The target is translocase of outer mitochondrial membrane 34 from Clupeocephala, possibly a single domain of it.

Target sequence: SKMGESEKQKEEGNSLFKAGDMQGAACCYTQALKLSDSPADSAVLHRNRSACYLKLEEYSKAEADASKGPTASTLFIGSPAHIKVSLLLL

Starting minibinder: DKEKILKMLIKEVIIMRAYGDSDDMMDYYIDEFIDAFKMMNPSISKKEAEKYGKMLKEIAKMVKPGPKQVKVLEENKDNDDPEEILEKLKKL

Predicted structure:
Amino acid sequence: SKMGESEKQKEEGNSLFKAGDMQGAACCYTQALKLSDSPADSAVLHRNRSACYLKLEEYSKAEADASKGPTASTLFIGSPAHIKVSLLLL
Amino acid sequence: DKEKILKMLIKEVIIMRAYGDSDDMMDYYIDEFIDAFKMMNPSISKKEAEKYGKMLKEIAKMVKPGPKQVKVLEENKDNDDPEEILEKLKKL
Repeated sequence: SKMGESEKQKEEGNSLFKAGDMQGAACCYTQALKLSDSPADSAVLHRNRSACYLKLEEYSKAEADASKGPTASTLFIGSPAHIKVSLLLL
Repeated sequence: DKEKILKMLIKEVIIMRAYGDSDDMMDYYIDEFIDAFKMMNPSISKKEAEKYGKMLKEIAKMVKPGPKQVKVLEENKDNDDPEEILEKLKKL
């Protein structure tokens, strides 16, 4: 099913992320996003892809994905990457 | 304020886990949170930072991901007391 394949792609992305292959991980998260029909799952995929883009120093892409991730407060609109970028700009 | 920042980090960890981040991704995010926390609070020692990191990882393991957990967090988005939120999640 599409949801089963989306979860498989997410798991492969997580594995590649752990291995340090950020472009490979981002590709897997992108494929998982195309297959996802759950807003909650999509939010997690966006946050994880944002972390990939931050490691790749693609800051505009990281920011765009972070804004679509799960959020606790305005400080955490996205991820820890957002906090580090904000601190560097100060 | 070190204590306020720590409470915010705990709440963020609970939310991230409830939405279903894997343990590996949670560990990555927690390590990044601790790095940022140290940057904001330079007086924190290496041992103190390691203690906070271990605490956050233990909290992440206490939270079971799922739609019920997400709903509790959405109902508590303005609740800044992470201990209260955890108690509500334990009742699920």

All structures here are predicted, and every binding outcome is calculated from them rather than measured.

The first candidate changes binder Met25 to Asp and Glu32 to Phe, both in helix 2. In the parent, the best design so far, Met25 lies against target Phe17 and Asn48, while Glu32 touches target Pro80 and forms a salt bridge with Lys84. The candidate ranks far worse, and no reliable complex emerges. A charge beside an aromatic ring and a lost ion pair are both plausible costs.

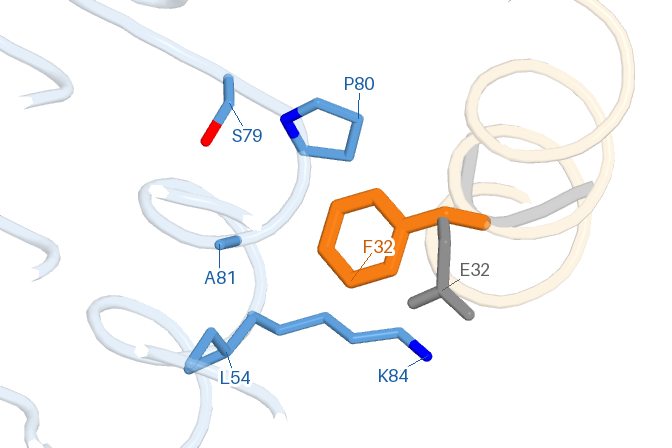
Glu32 to Phe, laid onto the parent's pose near target Pro80 and Lys84, with the old side chain gray, the new one orange and target residues blue. Here and below, any dashes link polar atoms that lie close in one sampled model; the text follows the consensus of the predictions, so the two can differ.

The next mutations are Tyr19 to Trp, in helix 1, and Lys77 to Ile, in a loop. Tyr19 rests on target Ala40 and Pro70, and Lys77 grazes Ala72. This pair scores below the parent. Trp adds target Ala43 and Ile makes no lasting contact, but helix 1 loses contacts with target Ala72 and Leu75, perhaps to accommodate the larger ring.

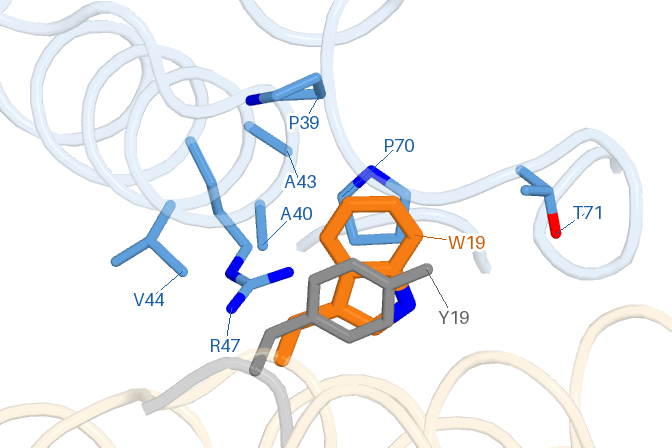
Tyr19 to Trp, with target Ala40, Ala43 and Pro70.

Binder Glu12, in helix 1, pairs with target Arg47, touches Phe76 and hydrogen-bonds to the Ala72 backbone; loop residue Asp21 brushes target Val44, Arg47 and Asn48. Changing Glu12 to Leu and Asp21 to Glu leaves the ranking about level, and the parent stays. In a shifted pose, Leu12 meets target Leu87, while Glu21 pairs with Arg47 and hydrogen-bonds to Asn48. One acid may be standing in for the other.

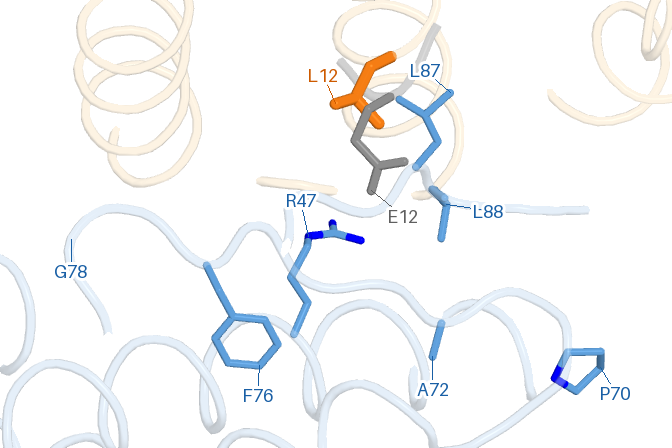
Glu12 to Leu, with target Arg47, Phe76 and Leu87.

Another candidate takes Met16 to Arg and Glu32 to Ile. Met16, in helix 1, leans on target Arg47, and Glu32 has its salt bridge to Lys84. The calculation strongly disfavors the pair and finds no dependable pose. Placing one arginine against another may be repulsive, though the missing acid could matter too.

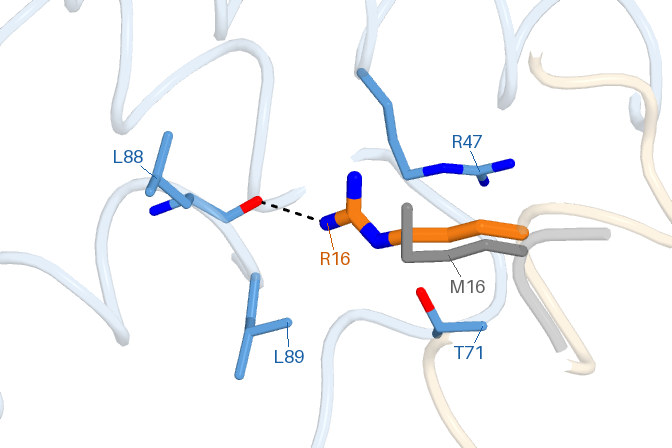
Met16 to Arg, with target Arg47 and Leu88.

Met25 to Gln and Glu32 to Val alter the residues facing target Phe17 and Asn48, and Pro80 and Lys84, respectively. The result ranks far lower, with its placement uncertain. Gln is near Met in size but polar, so it may suit Phe17 poorly; Val also removes the ion pair.

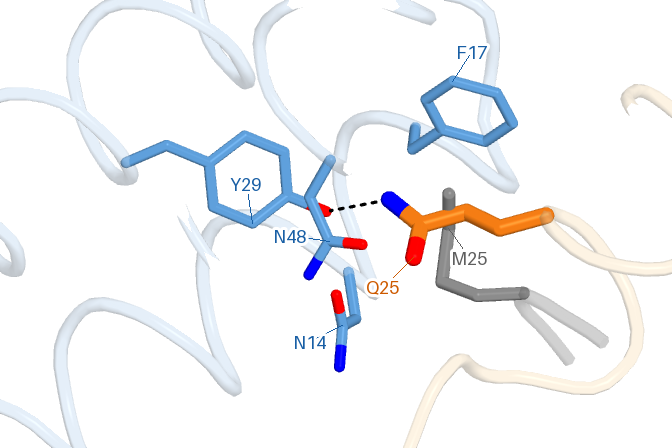
Met25 to Gln, with target Asn14, Phe17 and Asn48.

In helix 4, Pro67 to Glu and Val70 to Leu replace residues with no persistent target contact. The calculation favors this candidate, which becomes the parent. Glu67 still touches nothing steadily, and Leu70 just reaches target Ala40. The pose moves: helix 2 gains contacts with target Ile83 and Lys84, while helix 1 gives up some with Ala72 and Phe76. The benefit may be indirect, since the new side chains' own contacts explain little.

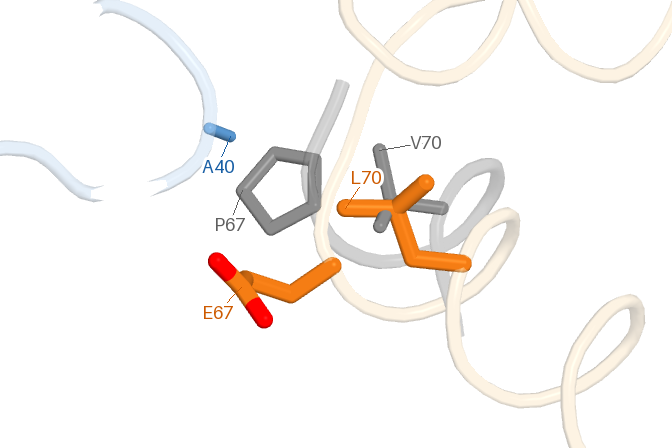
Val70 to Leu and Pro67 to Glu, with target Ala40.

Phe33 to Asn and Ala36 to Gly both fall in helix 2. In the new parent, Phe33 has no stable target partner and Ala36 sits against target Ile83. The candidate scores far below it. Asn33 reaches target Ile77, but Gly36 hardly meets Ile83, and binder Met40 loses target Leu88. Both replacements are poor helix formers and may loosen this segment.

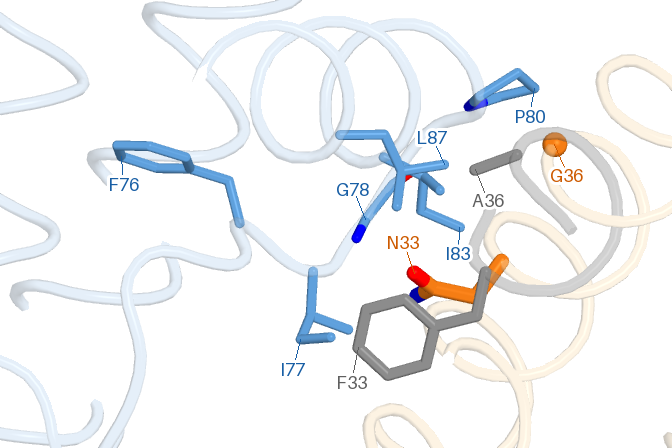
Phe33 to Asn and Ala36 to Gly, with target Ile77 and Ile83.

Binder Asp21 now touches target Val44 and hydrogen-bonds to Asn48, while Met25 covers target Asn14, Phe17 and Asn48. Changing Asp21 to Asn and Met25 to Leu is predicted to weaken binding greatly, and the docking becomes unreliable. Leu is still nonpolar, so position 25 may need Met's unbranched shape, or position 21 may need its charge.

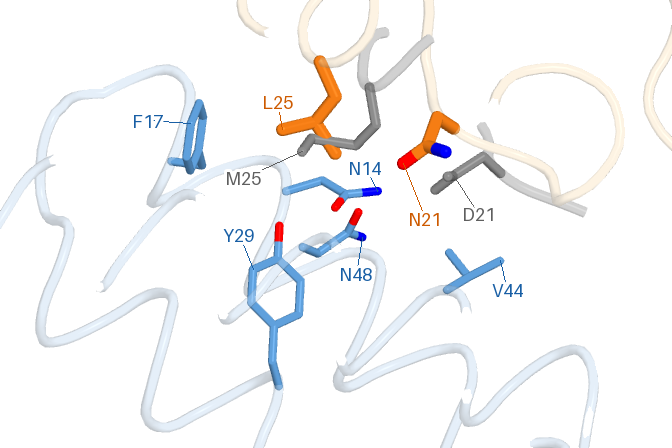
Met25 to Leu and Asp21 to Asn, with target Phe17, Val44 and Asn48.

Two further helix 2 mutations are Tyr29 to Trp and Met40 to Glu. Binder Tyr29 contacts target Ala51 and hydrogen-bonds to Asn48 and the Arg47 backbone; Met40 nestles against target Lys84, Leu87 and Leu88. The pair ranks worse. In an altered pose, Trp retains the Asn48 bond and adds Pro80 but loses the backbone bond, and Glu40 keeps only Leu87. The missing hydroxyl or a charge beside the leucines could be responsible.

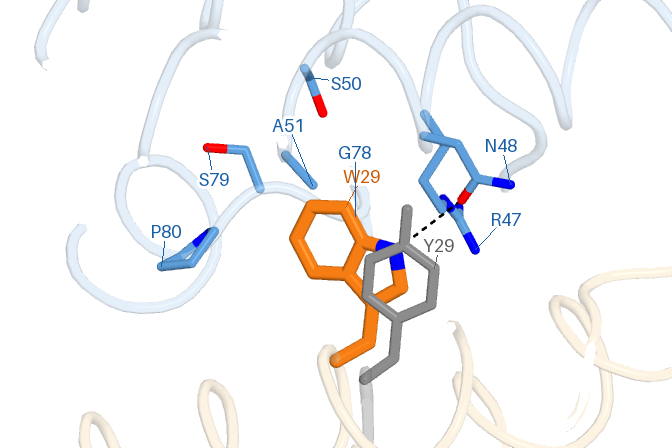
Binder Tyr29 to Trp, with target Arg47, Asn48, Ala51 and Pro80.

Met8 to Lys changes a helix 1 residue touching target Leu90, and is combined with Tyr29 to Leu at the hydrogen-bonding site by target Arg47 and Asn48. This candidate ranks far lower and lacks a trustworthy pose. Leu can make neither of the tyrosine's hydrogen bonds, a likely cost, although Lys8 may contribute.

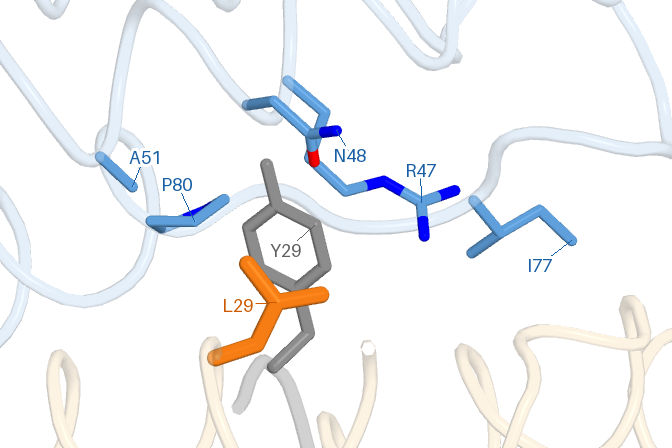
Binder Tyr29 to Leu, with target Arg47, Asn48 and Ala51.

Binder Ile15, in helix 1, contacts target Pro70 and Thr71, and Tyr28, in helix 2, lies along target Phe17 and Lys55. With Ile15 to Thr and Tyr28 to Glu, the design is heavily disfavored, and no convincing complex forms. Both mutations remove nonpolar surface, which possible pairing of Glu with Lys55 apparently cannot replace.

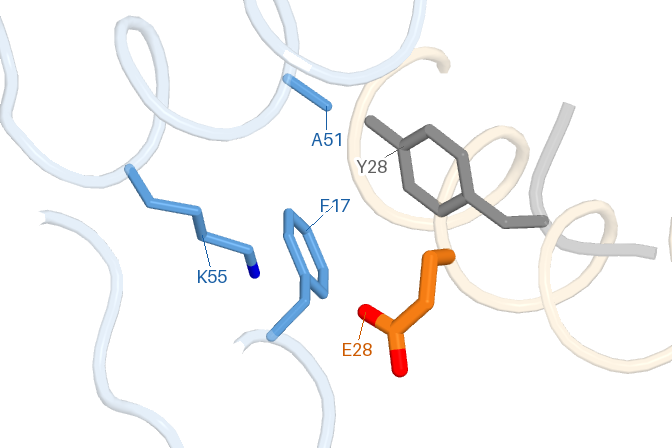
Tyr28 to Glu, with target Phe17, Ala51 and Lys55.

The following candidate combines Asp21 to Glu with Met39 to Glu. Asp21 engages target Val44 and Asn48, and Met39, in helix 2, touches target Pro80 and Lys84. It scores far above the parent and replaces it. Glu21 keeps the Asn48 hydrogen bond, while Glu39 has no regular target contact. As the pose adjusts, binder Asp24 settles against target Lys18, and helix 2 sheds contacts with Ile83 and Lys84. A longer reach to Asn48 or added negative charge may help, but the contacts do not account for so large a gain.

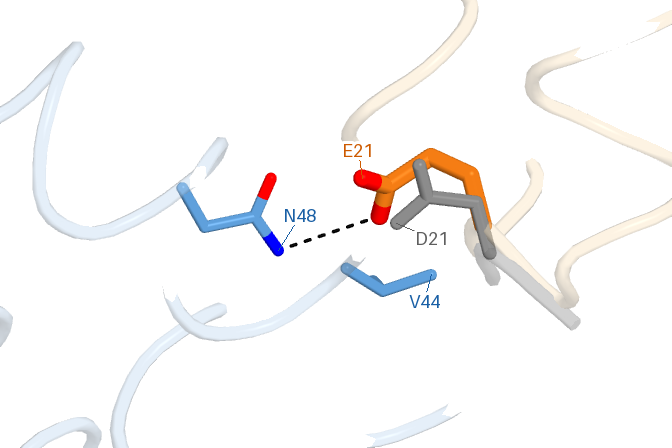
Asp21 to Glu, with target Val44 and Asn48.

Met8 to Glu and Glu32 to Gln are tested on this parent, where Met8 touches target Leu90 and Glu32 only skims Lys55. The ranking is essentially unchanged, so neither is kept. Glu8 still meets Leu90, and Gln32 has no consistent partner. Both sites seem able to accept polar replacements in this pose.

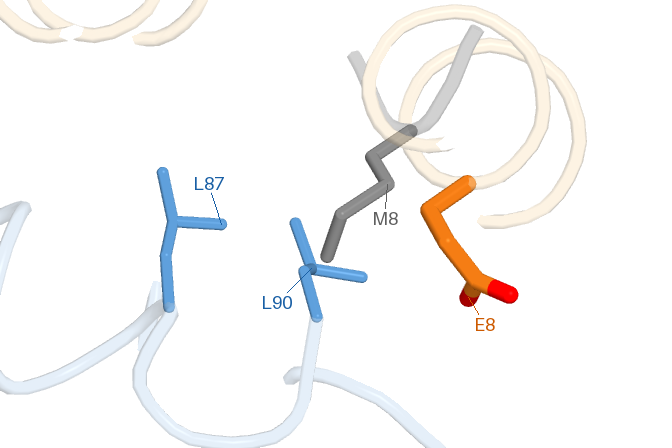
Met8 to Glu, with target Leu87 and Leu90.

Glu32 to Ile and Phe33 to Leu alter neighbors that scarcely engage the target, apart from Glu32's slight contact with Lys55. The candidate ranks far worse. Ile32 reaches target Phe17 and Lys55, and Leu33 reaches Leu88, but the binder shifts. Its Ser22 loses a hydrogen bond to target Asn14, Met25 leaves Asn48, and Tyr28 leaves Lys55. The new nonpolar contacts may draw it out of a better arrangement.

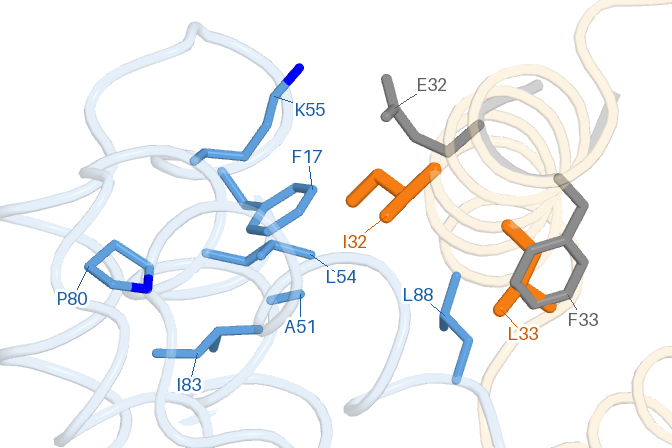
Glu32 to Ile and Phe33 to Leu, with target Phe17, Lys55 and Leu88.

Glu12 to Lys reverses the charge paired with target Arg47, while Glu21 to Asp shortens the residue bonded to target Asn48. Together they are predicted to weaken binding sharply. The pose changes, with Lys12 turning to target Leu90 and Asp21 taking up Arg47 and Val44 in place of Asn48. Repulsion from Arg47 is a plausible cause, as is undoing the earlier Glu21 mutation.

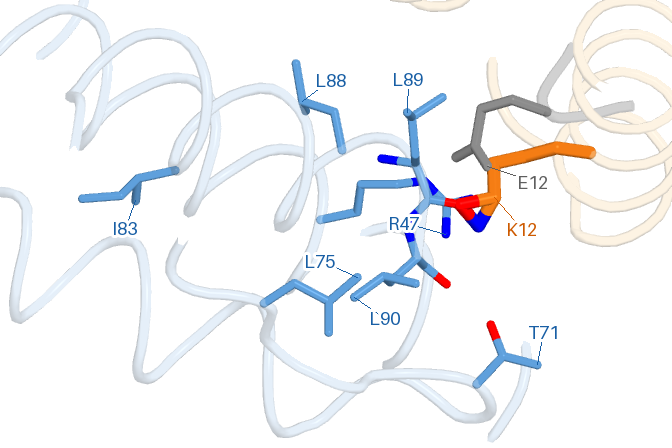
Glu12 to Lys, with target Arg47 and Leu90.

Leu9 to Tyr enlarges a helix 1 residue that lightly touches target Leu87, and Met25 to Tyr enlarges the one against target Asn14, Phe17 and Asn48. The pair scores far below the parent, without a credible pose. A rigid ring may not fit where flexible Met25 does, although Tyr9 cannot be ruled out.

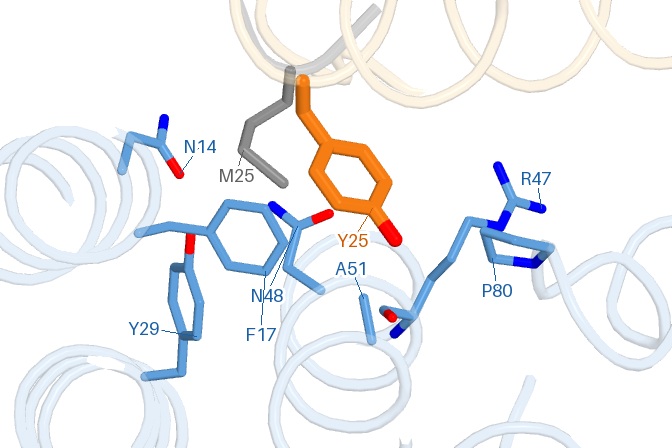
Met25 to Tyr, laid onto the parent's pose near target Asn14, Phe17 and Asn48.

The best design carries Asp21 to Glu, Met39 to Glu, Pro67 to Glu and Val70 to Leu. It ranks far higher than the start, and its interface is predicted with confidence.

Final sequence: DKEKILKMLIKEVIIMRAYGESDDMMDYYIDEFIDAFKEMNPSISKKEAEKYGKMLKEIAKMVKPGEKQLKVLEENKDNDDPEEILEKLKKL

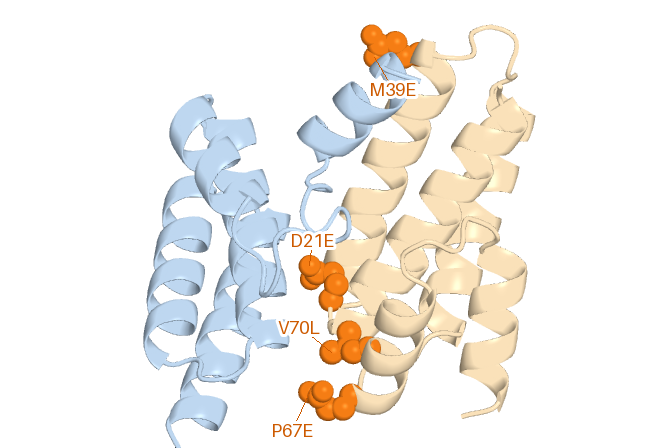
The final complex, with the target pale blue, the binder pale orange and side chains that differ from the start as orange spheres.

For this target, the predictions favor a binder centered on the target's Phe17, Arg47 and Asn48. Binder Glu12 supplies an acid for Arg47, with nonpolar Met16 alongside, and Glu21 and Tyr29 hydrogen-bond to Asn48. Flexible Met25 and aromatic Tyr28 cover Phe17. Nearby, the binder's Gly20 backbone, Ser22 and Asp24 provide polar partners for target Lys10, Asn14 and Lys18. Binder Tyr19 rests on target Ala40, Ala43 and Pro70, and Met40 offers a nonpolar surface to Leu87 and Leu88. The favored design also has Glu at positions 39 and 67 and Leu at 70, with little direct contact.

The calculations argue against positive charges facing target Arg47, replacing binder Met25 or the tyrosines at 19, 28 and 29, nonpolar residues at position 32, and poor helix formers in helix 2. Because every candidate carries two mutations, these preferences are inferences from pairs.